Changes to an antibody Fv modeled against bacterial ribosomal protein uL6

Target, large ribosomal subunit protein uL6: MSRIGKLPVSVPAGVEVSINGNEVTVKGPKGELTRSFYSALTIEQAEDNSIVVTRPDDERESRAQHGLTRTLINNMVIGVSEGYSKTLELVGVGYRAAVKGDKLEMNLGFSHPVIVEKPEGINFECPDQAKIVVSGIDKQQVGQVAADIRKWRKPEPYKGKGIRYQGEHIRRKEGKTAK

Starting Fv: VH: QVQLVQSGAEVKKPGASVKVSCKASGYTFTDHHMSWVRQAPGQGLEWMGVIQNSIATFYAQKLQGRVTMTTDTSTSTAYMELRSLRSDDTAVYYCARSDTFVMDVWGQGTTVTVSS VL: DIQMTQSPSSLSASVGDRVTITCRASEDISNELSWYQQKPGKAPKLLIYAASTLQTGVPSRFSGSGSGTDFTLTISSLQPEDFATYYCQQSYNGATFGQGTKLEIK

Here is the predicted structure of the unmutated complex.
């Protein structure tokens, strides 16, 4: 709906916003992000410090870009203030993970461990050997890195053995689990 | 349309290195892995390893220490470098888009000949 | 190391025949088995993954079955374009191909 694009983006204390035409920079306790947006939109900071995105007309492309831009700016503000994380769970006997230096090491039943290099802007934590927390300020990057890790051992349909997102429901293959 | 286009044939001497490139198009490069597979003349397929966007690699044990796989996400290109070449490294080298170990789209192949 | 053994190594058949190729894994690989077709001078082509799931664009005369250690590729009615070498491949622990089955049409 057009309401999402019209909603101001709230800017919490500790986050500074710089707008130069269609380029938006946000700075916060966790870092800084800069992005340029669709040039036909107007992006301004209101007196209450919220960010307002205004479209030039009601055409389909303008409406789509309006909503998208508001969402992306909001993600940047949250990223530099609160950050983003995804938690992965390893399910299965012998499956474990640990952070060793700047690398994530996973034992997933292969002939040797999978070693994941820490991407720039990403942090790995293992609160225990069955959990991996992927964190950073860029929502898309956090999601991508978490998805890449999960792909090494996607959950199997019968026992759910593998790497899953915390709280993920595992699709069950009907008729085969009764035995 | 998903497509993988590999670099041209190479002739090398024993002890040299070779680096084969694989340019991807028609899909979001970072959503998939890239495997490399080779085939010696008259022989079957031999998997060499897989790379996930320069953040993770998993090499076949036989090749550990001699192979390096990399990617350049800005050009959607994968690379495989094989060092300390021997005559039994003569093969056609394929890149293949993969979901870890299952290879659904293949490049055209690159012939590498290692001879004195 | 998971070894994959195909049978037969080669096979001659006529157009219209039902053809069966088998693949045995040295250990339980669940359903983590794929089949590939390779024509002379061409790259391999994925036919079947997860033992029995047909890849998009592959003719329905191809089918796969099995789980655990024993797997089968079946061509229900052989066509002239099916002349090729067929490979099984486990995806449970790295990737290992079988030695291949060369299918020749009489």
């Amino acid at each position: 709906m057009s309401r999402i694009g019209k909603l101001p983006v709230s800017v919490p204390a500790g986050v500074e916003v710089s707008i130069n035409g269609n380029e938006v920079t946000v700075k916060g306790p966790k870092g800084e992000l800069t992005r340029s947006f669709y040039s036909a939109l107007t992006i301004e900071q209101a007196e209450d410090n919220s960010i307002v995105v205004t479209r030039p007309d009601d055409e389909r492309e303008s409406r789509a870009q309006h909503g998208l831009t508001r969402t992306l700016i909001n993600n940047m503000v949250i990223g530099v203030s609160e950050g983003y994380s995804k938690t992965l769970e390893l399910v299965g006997v012998g499956y474990r993970a640990a952070v060793k230096g700047d690398k994530l090491e996973m034992n997933l039943g292969f002939s040797h461990p999978v070693i994941v290099e820490k991407p720039e802007g990403i942090n790995f934590e293992c609160p225990d050997q069955a959990k991996i927390v992927v964190s950073g300020i860029d929502k898309q990057q956090v999601g991508q890195v978490a998805a890449d890790i999960r792909k090494w051992r996607k959950p199997e349909p019968y026992k759910g053995k593998g790497i899953r997102y915390q709280g993920e429901h595992i699709r069950r293959k009907e008729g085969k689990t009764a035995k | 349309q998903v497509q993988l286009v590999q670099s041209g044939a190479e002739v090398k001497k024993p002890g040299a290195s070779v680096k084969v490139s694989c340019k991807a198009s028609g899909y979001t490069f970072t959503d998939h892995h890239m495997s490399w597979v080779r085939q010696a003349p008259g022989q079957g397929l031999e998997w060499m390893g897989v790379i996930q966007n320069s953040i993770a690699t998993f090499y076949a044990q036989k090749l550990q220490g001699r192979v390096t796989m990399t990617t350049d996400t800005s050009t959607s290109t994968a690379y495989m470098e094989l060092r300390s070449l021997r005559s039994d490294d003569t093969a056609v080298y394929y890149c293949a888009r993969s979901d870890t170990f299952v290879m659904d789209v293949w490049g055209q192949g690159t012939t590498v000949t290692v001879s004195s | 190391d998971i070894q994959m053994t195909q049978s037969p190594s080669s096979l001659s058949a006529s157009v219209g025949d039902r053809v069966t190729i088998t693949c045995r894994a040295s250990e339980d690989i669940s359903n983590e088995l794929s089949w590939y077709q390779q024509k002379p001078g061409k790259a391999p082509k994925l036919l079947i993954y997860a033992a029995s799931t047909l890849q998009t664009g592959v003719p329905s005369r191809f089918s796969g079955s099995g789980s655990g250690t024993d797997f089968t590729l079946t061509i229900s009615s052989l066509q002239p374009e099916d002349f090729a070498t067929y490979y099984c491949q486990q995806s449970y622990n790295g990737a290992t191909f079988g030695q291949g089955t060369k299918l020749e049409i009489k």

The site on the target comprised a helix face (Q144, V145, D148, I149, K151, W152), a strand (V114 to E117) and loop residues (F110 to P113, P119, R153). The starting Fv met it mostly through the heavy chain. Numbering is sequential along each chain. Binder residues are labeled heavy or light, and the residues they contact are the target's. All structures were computed, so every effect on binding is a prediction and not a measurement.

Trial 1 combined heavy F58L and heavy D99I. Heavy F58 had rested against F110, H112, V114 and W152, and heavy D99 had formed a salt bridge with K154. The predicted outcome was a large loss of binding. The complex could not be modeled reliably, so neither the smaller side chain nor the missing charge could be singled out. The starting Fv remained the parent sequence.

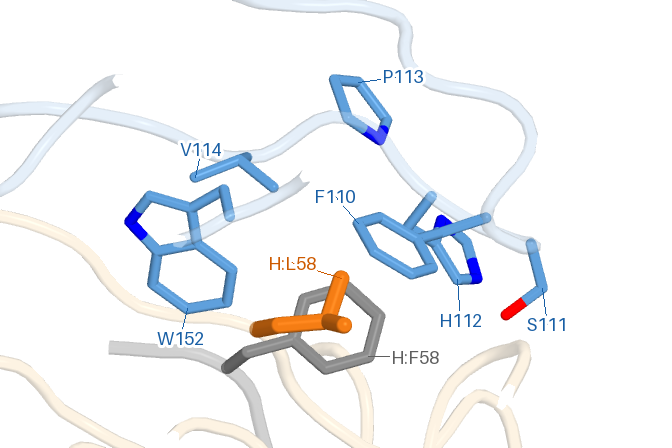
Heavy F58L near target F110, H112, V114 and W152, with the old side chain gray, the new one orange and target residues blue. Dashes in these pictures mark polar contacts in a single prediction; the text follows the consensus of the predictions, so the two can differ.

Trial 2 paired heavy I55Y with light N93D. Heavy I55 had touched V116 and P119 and shared a backbone hydrogen bond with E117, while light N93 had touched F110. After these changes, the binder showed a predicted gain in affinity. Heavy Y55 kept the old contacts, added packing against E117 and D148, and hydrogen bonded to D148. Light D93 added hydrogen bonds to the S111 side chain and backbone. Elsewhere, heavy H33 met W152 and the heavy D99 salt bridge disappeared. Either new side chain could have helped, and both entered the parent sequence.

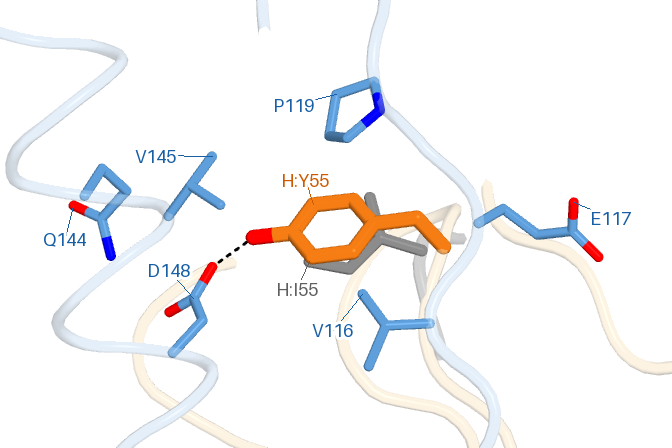
Heavy I55Y near target V116, E117, P119 and D148.

Trial 3 made heavy T100V, at a residue that by then contacted only W152. What it did was improve predicted binding. Valine kept that contact, and heavy D31 regained a backbone hydrogen bond to K151. Replacing a hydroxyl with a methyl probably suited the nonpolar tryptophan ring. The change was carried forward.

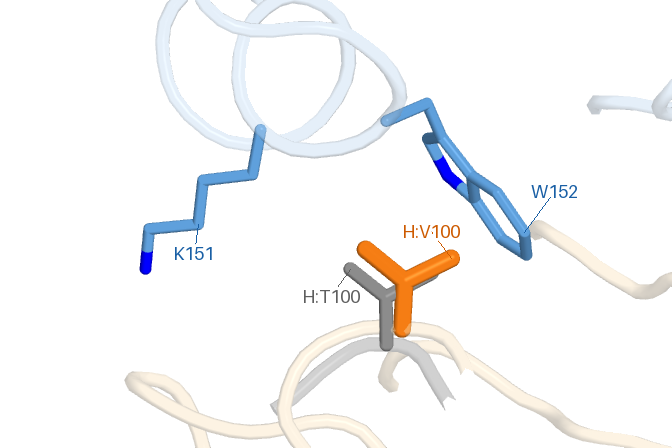
Heavy T100V near target K151 and W152.

Trial 4 combined heavy F58S and light Y92F. Heavy F58 had lain against F110, H112, P113, V114 and W152, while light Y92 had only grazed F110 and R153. The outcome was a predicted loss of binding. Serine hydrogen bonded to the P113 backbone but gave up F110 and H112, and light F92 made a backbone hydrogen bond to R153. The heavy Q61 bond to H112 also vanished. The new polar contacts apparently could not replace a broad aromatic surface. Neither change was kept.

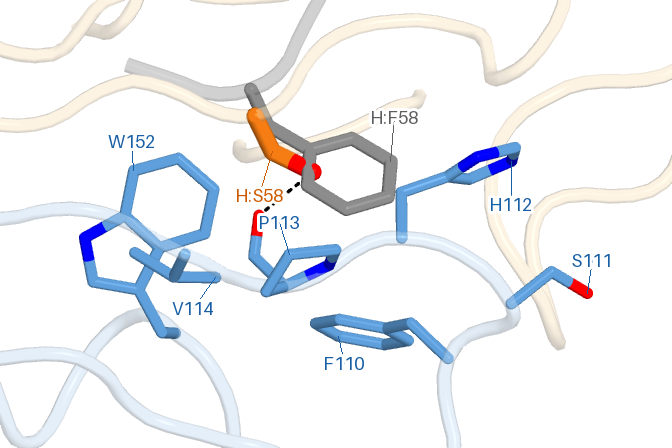
Heavy F58S near target F110, H112, P113, V114 and W152.

Trial 5 introduced heavy F58H and heavy F101L. Both phenylalanines had touched F110, with heavy F58 also spanning H112 to V114 and W152. Afterward, predicted affinity fell far below that of the parent sequence. No dependable binding arrangement emerged. A more polar ring and a smaller aliphatic side chain may have covered F110 poorly, but their effects could not be separated. Both were discarded.

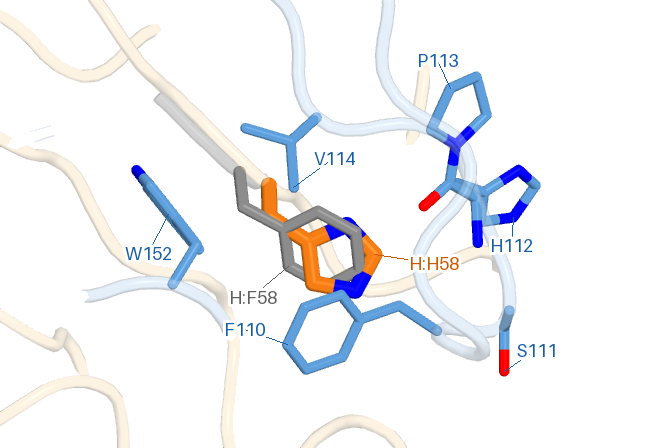
Heavy F58H near target F110, H112, P113, V114 and W152.

Trial 6 made heavy Y55E. The tyrosine had contacted V116, E117, P119 and D148, with hydrogen bonds to D148 and the E117 backbone. The change sharply reduced predicted binding. Glutamate retained the backbone bond and the P119 contact, but put a negative charge beside D148, and the Fv shifted on the target. Repulsion together with the loss of the ring was the likely cause. The tyrosine stayed.

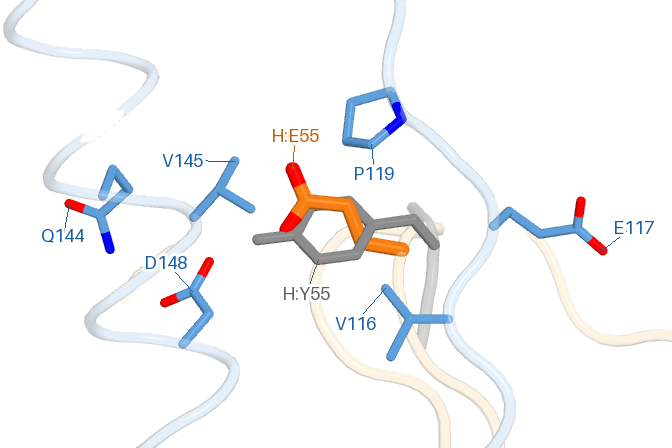
Heavy Y55E near target V116, E117, P119 and D148.

Trial 7 made light D93A, replacing an aspartate that had touched F110 and hydrogen bonded to S111. The outcome was no real change in predicted binding. Alanine contacted only F110, and heavy Q61 lost its bond to H112. The S111 bonds therefore seemed to add little, which indirectly pointed to heavy Y55 as the main contributor in trial 2. The parent sequence kept light D93.

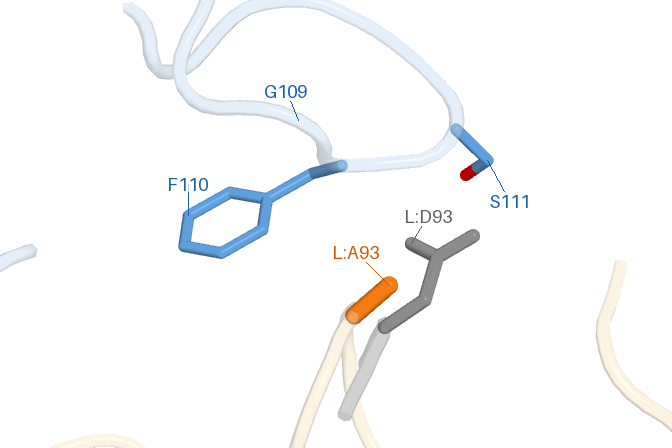
Light D93A near target G109, F110 and S111.

Trial 8 made light Y92F alone, at the tyrosine that had brushed F110 and R153. After it, the binder roughly matched the parent sequence in predicted affinity. Phenylalanine again made a backbone hydrogen bond to R153. The hydroxyl appeared dispensable, which implicated heavy F58S in the loss in trial 4. The change was not adopted.

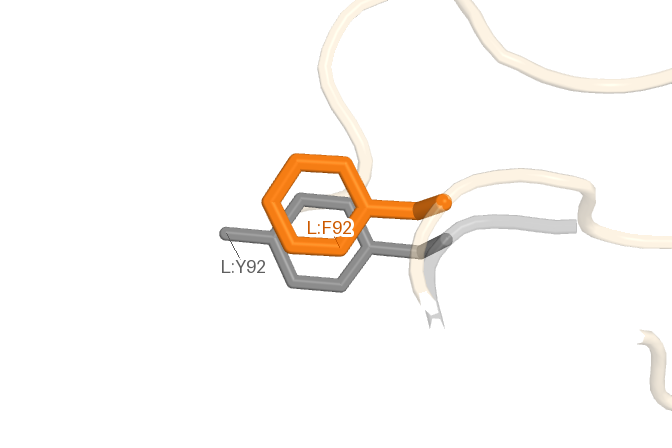
Light Y92F, with no target residue near enough to be drawn.

Trial 9 combined heavy Q52R and heavy A56W. Heavy Q52 had packed against and hydrogen bonded to both D148 and W152, and heavy A56 had touched V116 and W152. The pair greatly weakened predicted binding. Arginine formed a salt bridge with D148, but lost W152 and lay near the positive K151. Tryptophan added a contact with I149, while heavy Y55 lost its hold on V116 and E117. The extra bulk probably pushed the loop off the strand, and charge repulsion may have contributed. Both changes were dropped.

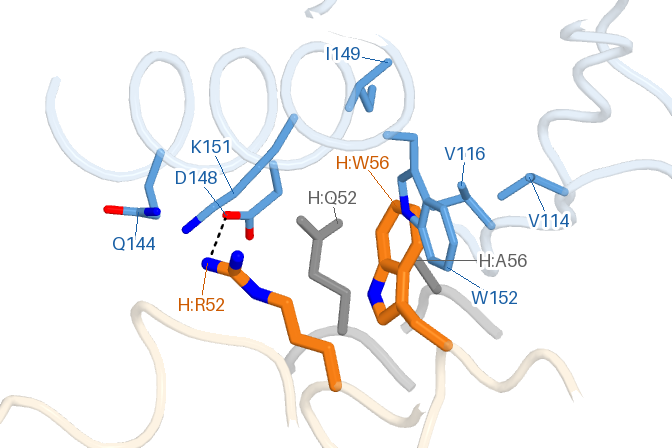
Heavy Q52R and heavy A56W near target V116, D148, I149, K151 and W152.

Trial 10 paired heavy Y59S with heavy F101T. Heavy Y59 had hydrogen bonded to H112 through its backbone, and heavy F101 had touched F110. The predicted outcome was a large loss of binding. The Fv could not be placed on the target with confidence. Losing the ring beside F110, or the support that heavy Y59 may have given its own loop, could have been responsible. The parent sequence was unchanged.

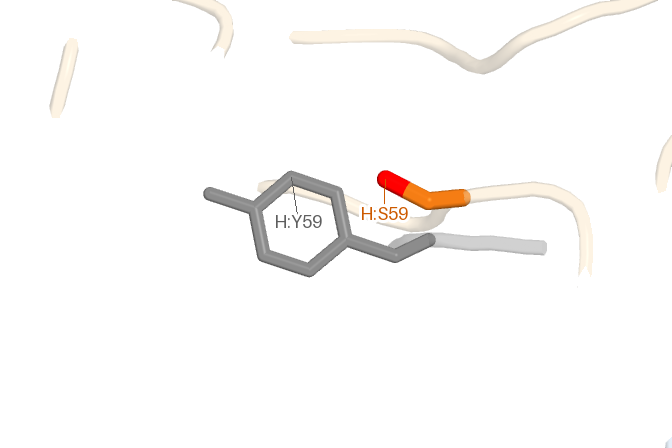
Heavy Y59S, with no target residue close enough to be shown.

Trial 11 combined heavy H33M and light Y92K. Heavy H33 had rested against W152, and light Y92 had made only glancing contact with F110 and R153. After these changes, the binder showed a large predicted gain in affinity. Methionine still met W152 and lysine remained peripheral, so the contacts did not explain the gain. A flexible, nonpolar methionine may have fitted the tryptophan better, but neither change was tested alone. Both joined the parent sequence.

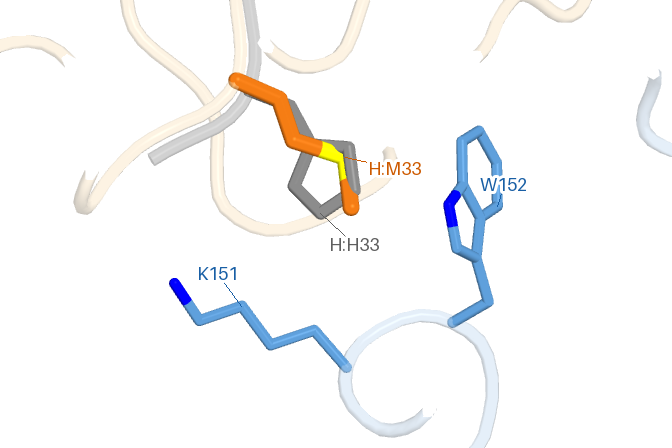
Heavy H33M near target K151 and W152.

Trial 12 introduced heavy Y55K and heavy F58V. Heavy Y55 had bonded to D148 and the E117 backbone and touched P119, while heavy F58 had covered F110, H112 to V114 and W152. What the pair did was reduce predicted binding. Lysine kept only its backbone bond, forming no salt bridge with D148, and valine touched only W152. Hydrogen bonds from heavy N53 to D148, heavy T57 to I115 and heavy Y59 to H112 also disappeared. Removing both rings probably loosened the whole loop. Neither change was retained.

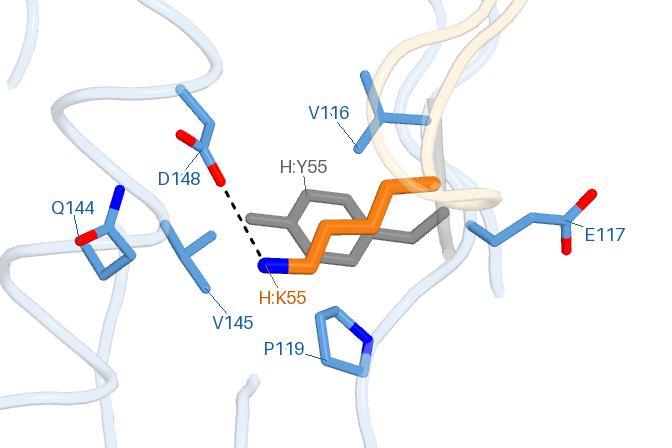
Heavy Y55K near target V116, E117, P119 and D148.

Trial 13 combined heavy Y55N and heavy F101I. The tyrosine had spanned E117, P119 and D148, and the phenylalanine now touched both F110 and W152. The outcome was a large predicted loss of binding. Asparagine held only the backbone bond to E117, and isoleucine made no lasting contact with the target. Both seemed too short to do the work of the rings, and both were discarded.

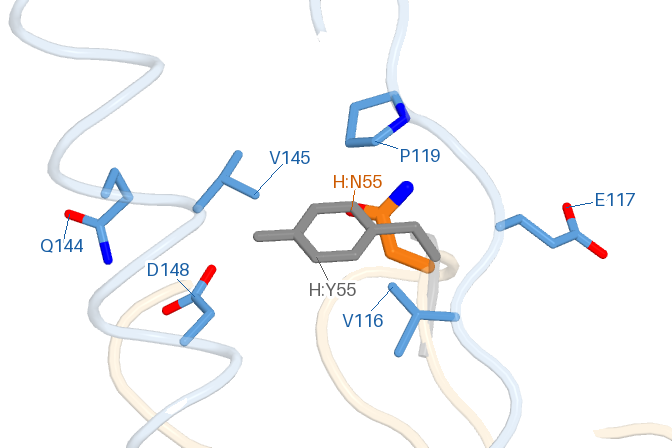
Heavy Y55N near target V116, E117, P119 and D148.

Trial 14 paired heavy D31H with heavy F58S. Heavy D31 had made a backbone hydrogen bond to K151, and heavy F58 had covered the patch formed by F110, H112 to V114 and W152. Afterward, predicted affinity was lower than that of the parent sequence. Histidine only skimmed K151, serine touched just V114 and W152, and heavy F101 lost W152. This resembled trial 4, though the histidine may have shared the cost. Neither change was kept.

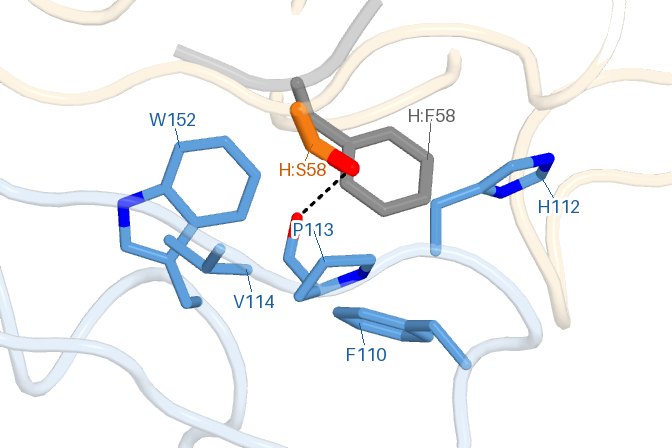
Heavy F58S near target F110, H112, P113, V114 and W152.

Trial 15 combined heavy Y55E and heavy F101I, replacing the ring beside E117, P119 and D148 and the ring against F110 and W152. The pair sharply reduced predicted binding. Glutamate touched only E117, without the backbone bond, and isoleucine again found no steady partner. Light K92 gained a backbone bond to R153, but heavy F58 lost P113 and V114. Lost aromatic packing and an acid among acidic target residues probably both counted. The parent sequence stood.

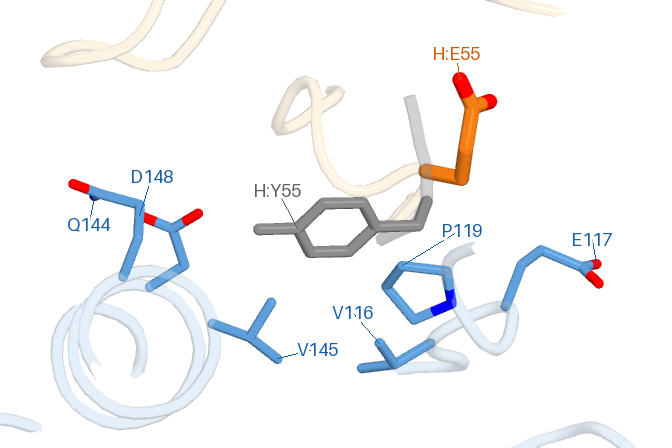
Heavy Y55E near target V116, E117, P119 and D148.

The best design overall came from trial 11 and carried heavy H33M, I55Y and T100V with light Y92K and N93D. It was predicted to bind far better than the starting Fv, and its interface was modeled with confidence.

Final Fv: VH: QVQLVQSGAEVKKPGASVKVSCKASGYTFTDHMMSWVRQAPGQGLEWMGVIQNSYATFYAQKLQGRVTMTTDTSTSTAYMELRSLRSDDTAVYYCARSDVFVMDVWGQGTTVTVSS VL: DIQMTQSPSSLSASVGDRVTITCRASEDISNELSWYQQKPGKAPKLLIYAASTLQTGVPSRFSGSGSGTDFTLTISSLQPEDFATYYCQQSKDGATFGQGTKLEIK

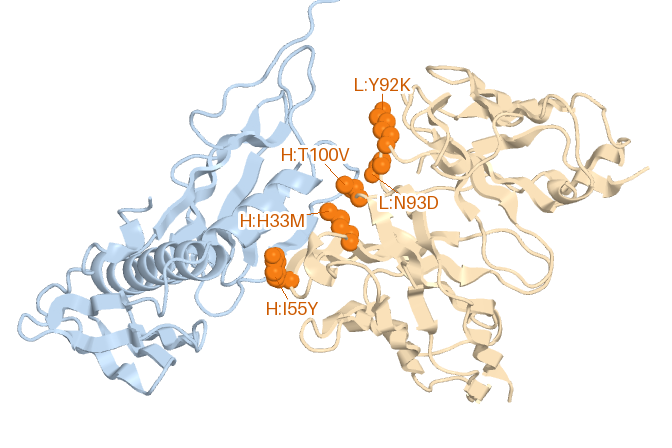
The whole final complex, with the target pale blue, the binder pale orange and the side chains that differ from the start as orange spheres.

The predictions favored a nonpolar surround for target W152, supplied by heavy M33, V50, A56 and V100, with phenylalanines at heavy 58 and 101 reaching both W152 and F110. Every design that replaced either ring fared worse, although each also carried a second change. At heavy 55 they favored tyrosine, which lay against P119 and offered a neutral hydrogen bond donor to D148. Heavy Q52 and N53 also bonded to D148, and the backbone of heavy 55 and 57 paired with the target strand at E117 and I115. Light 92 and 93 appeared more tolerant. The predictions argued against an acid at heavy 55, against smaller side chains in place of the interface rings, and against enlarging heavy 52 and 56 together, even when that created a salt bridge.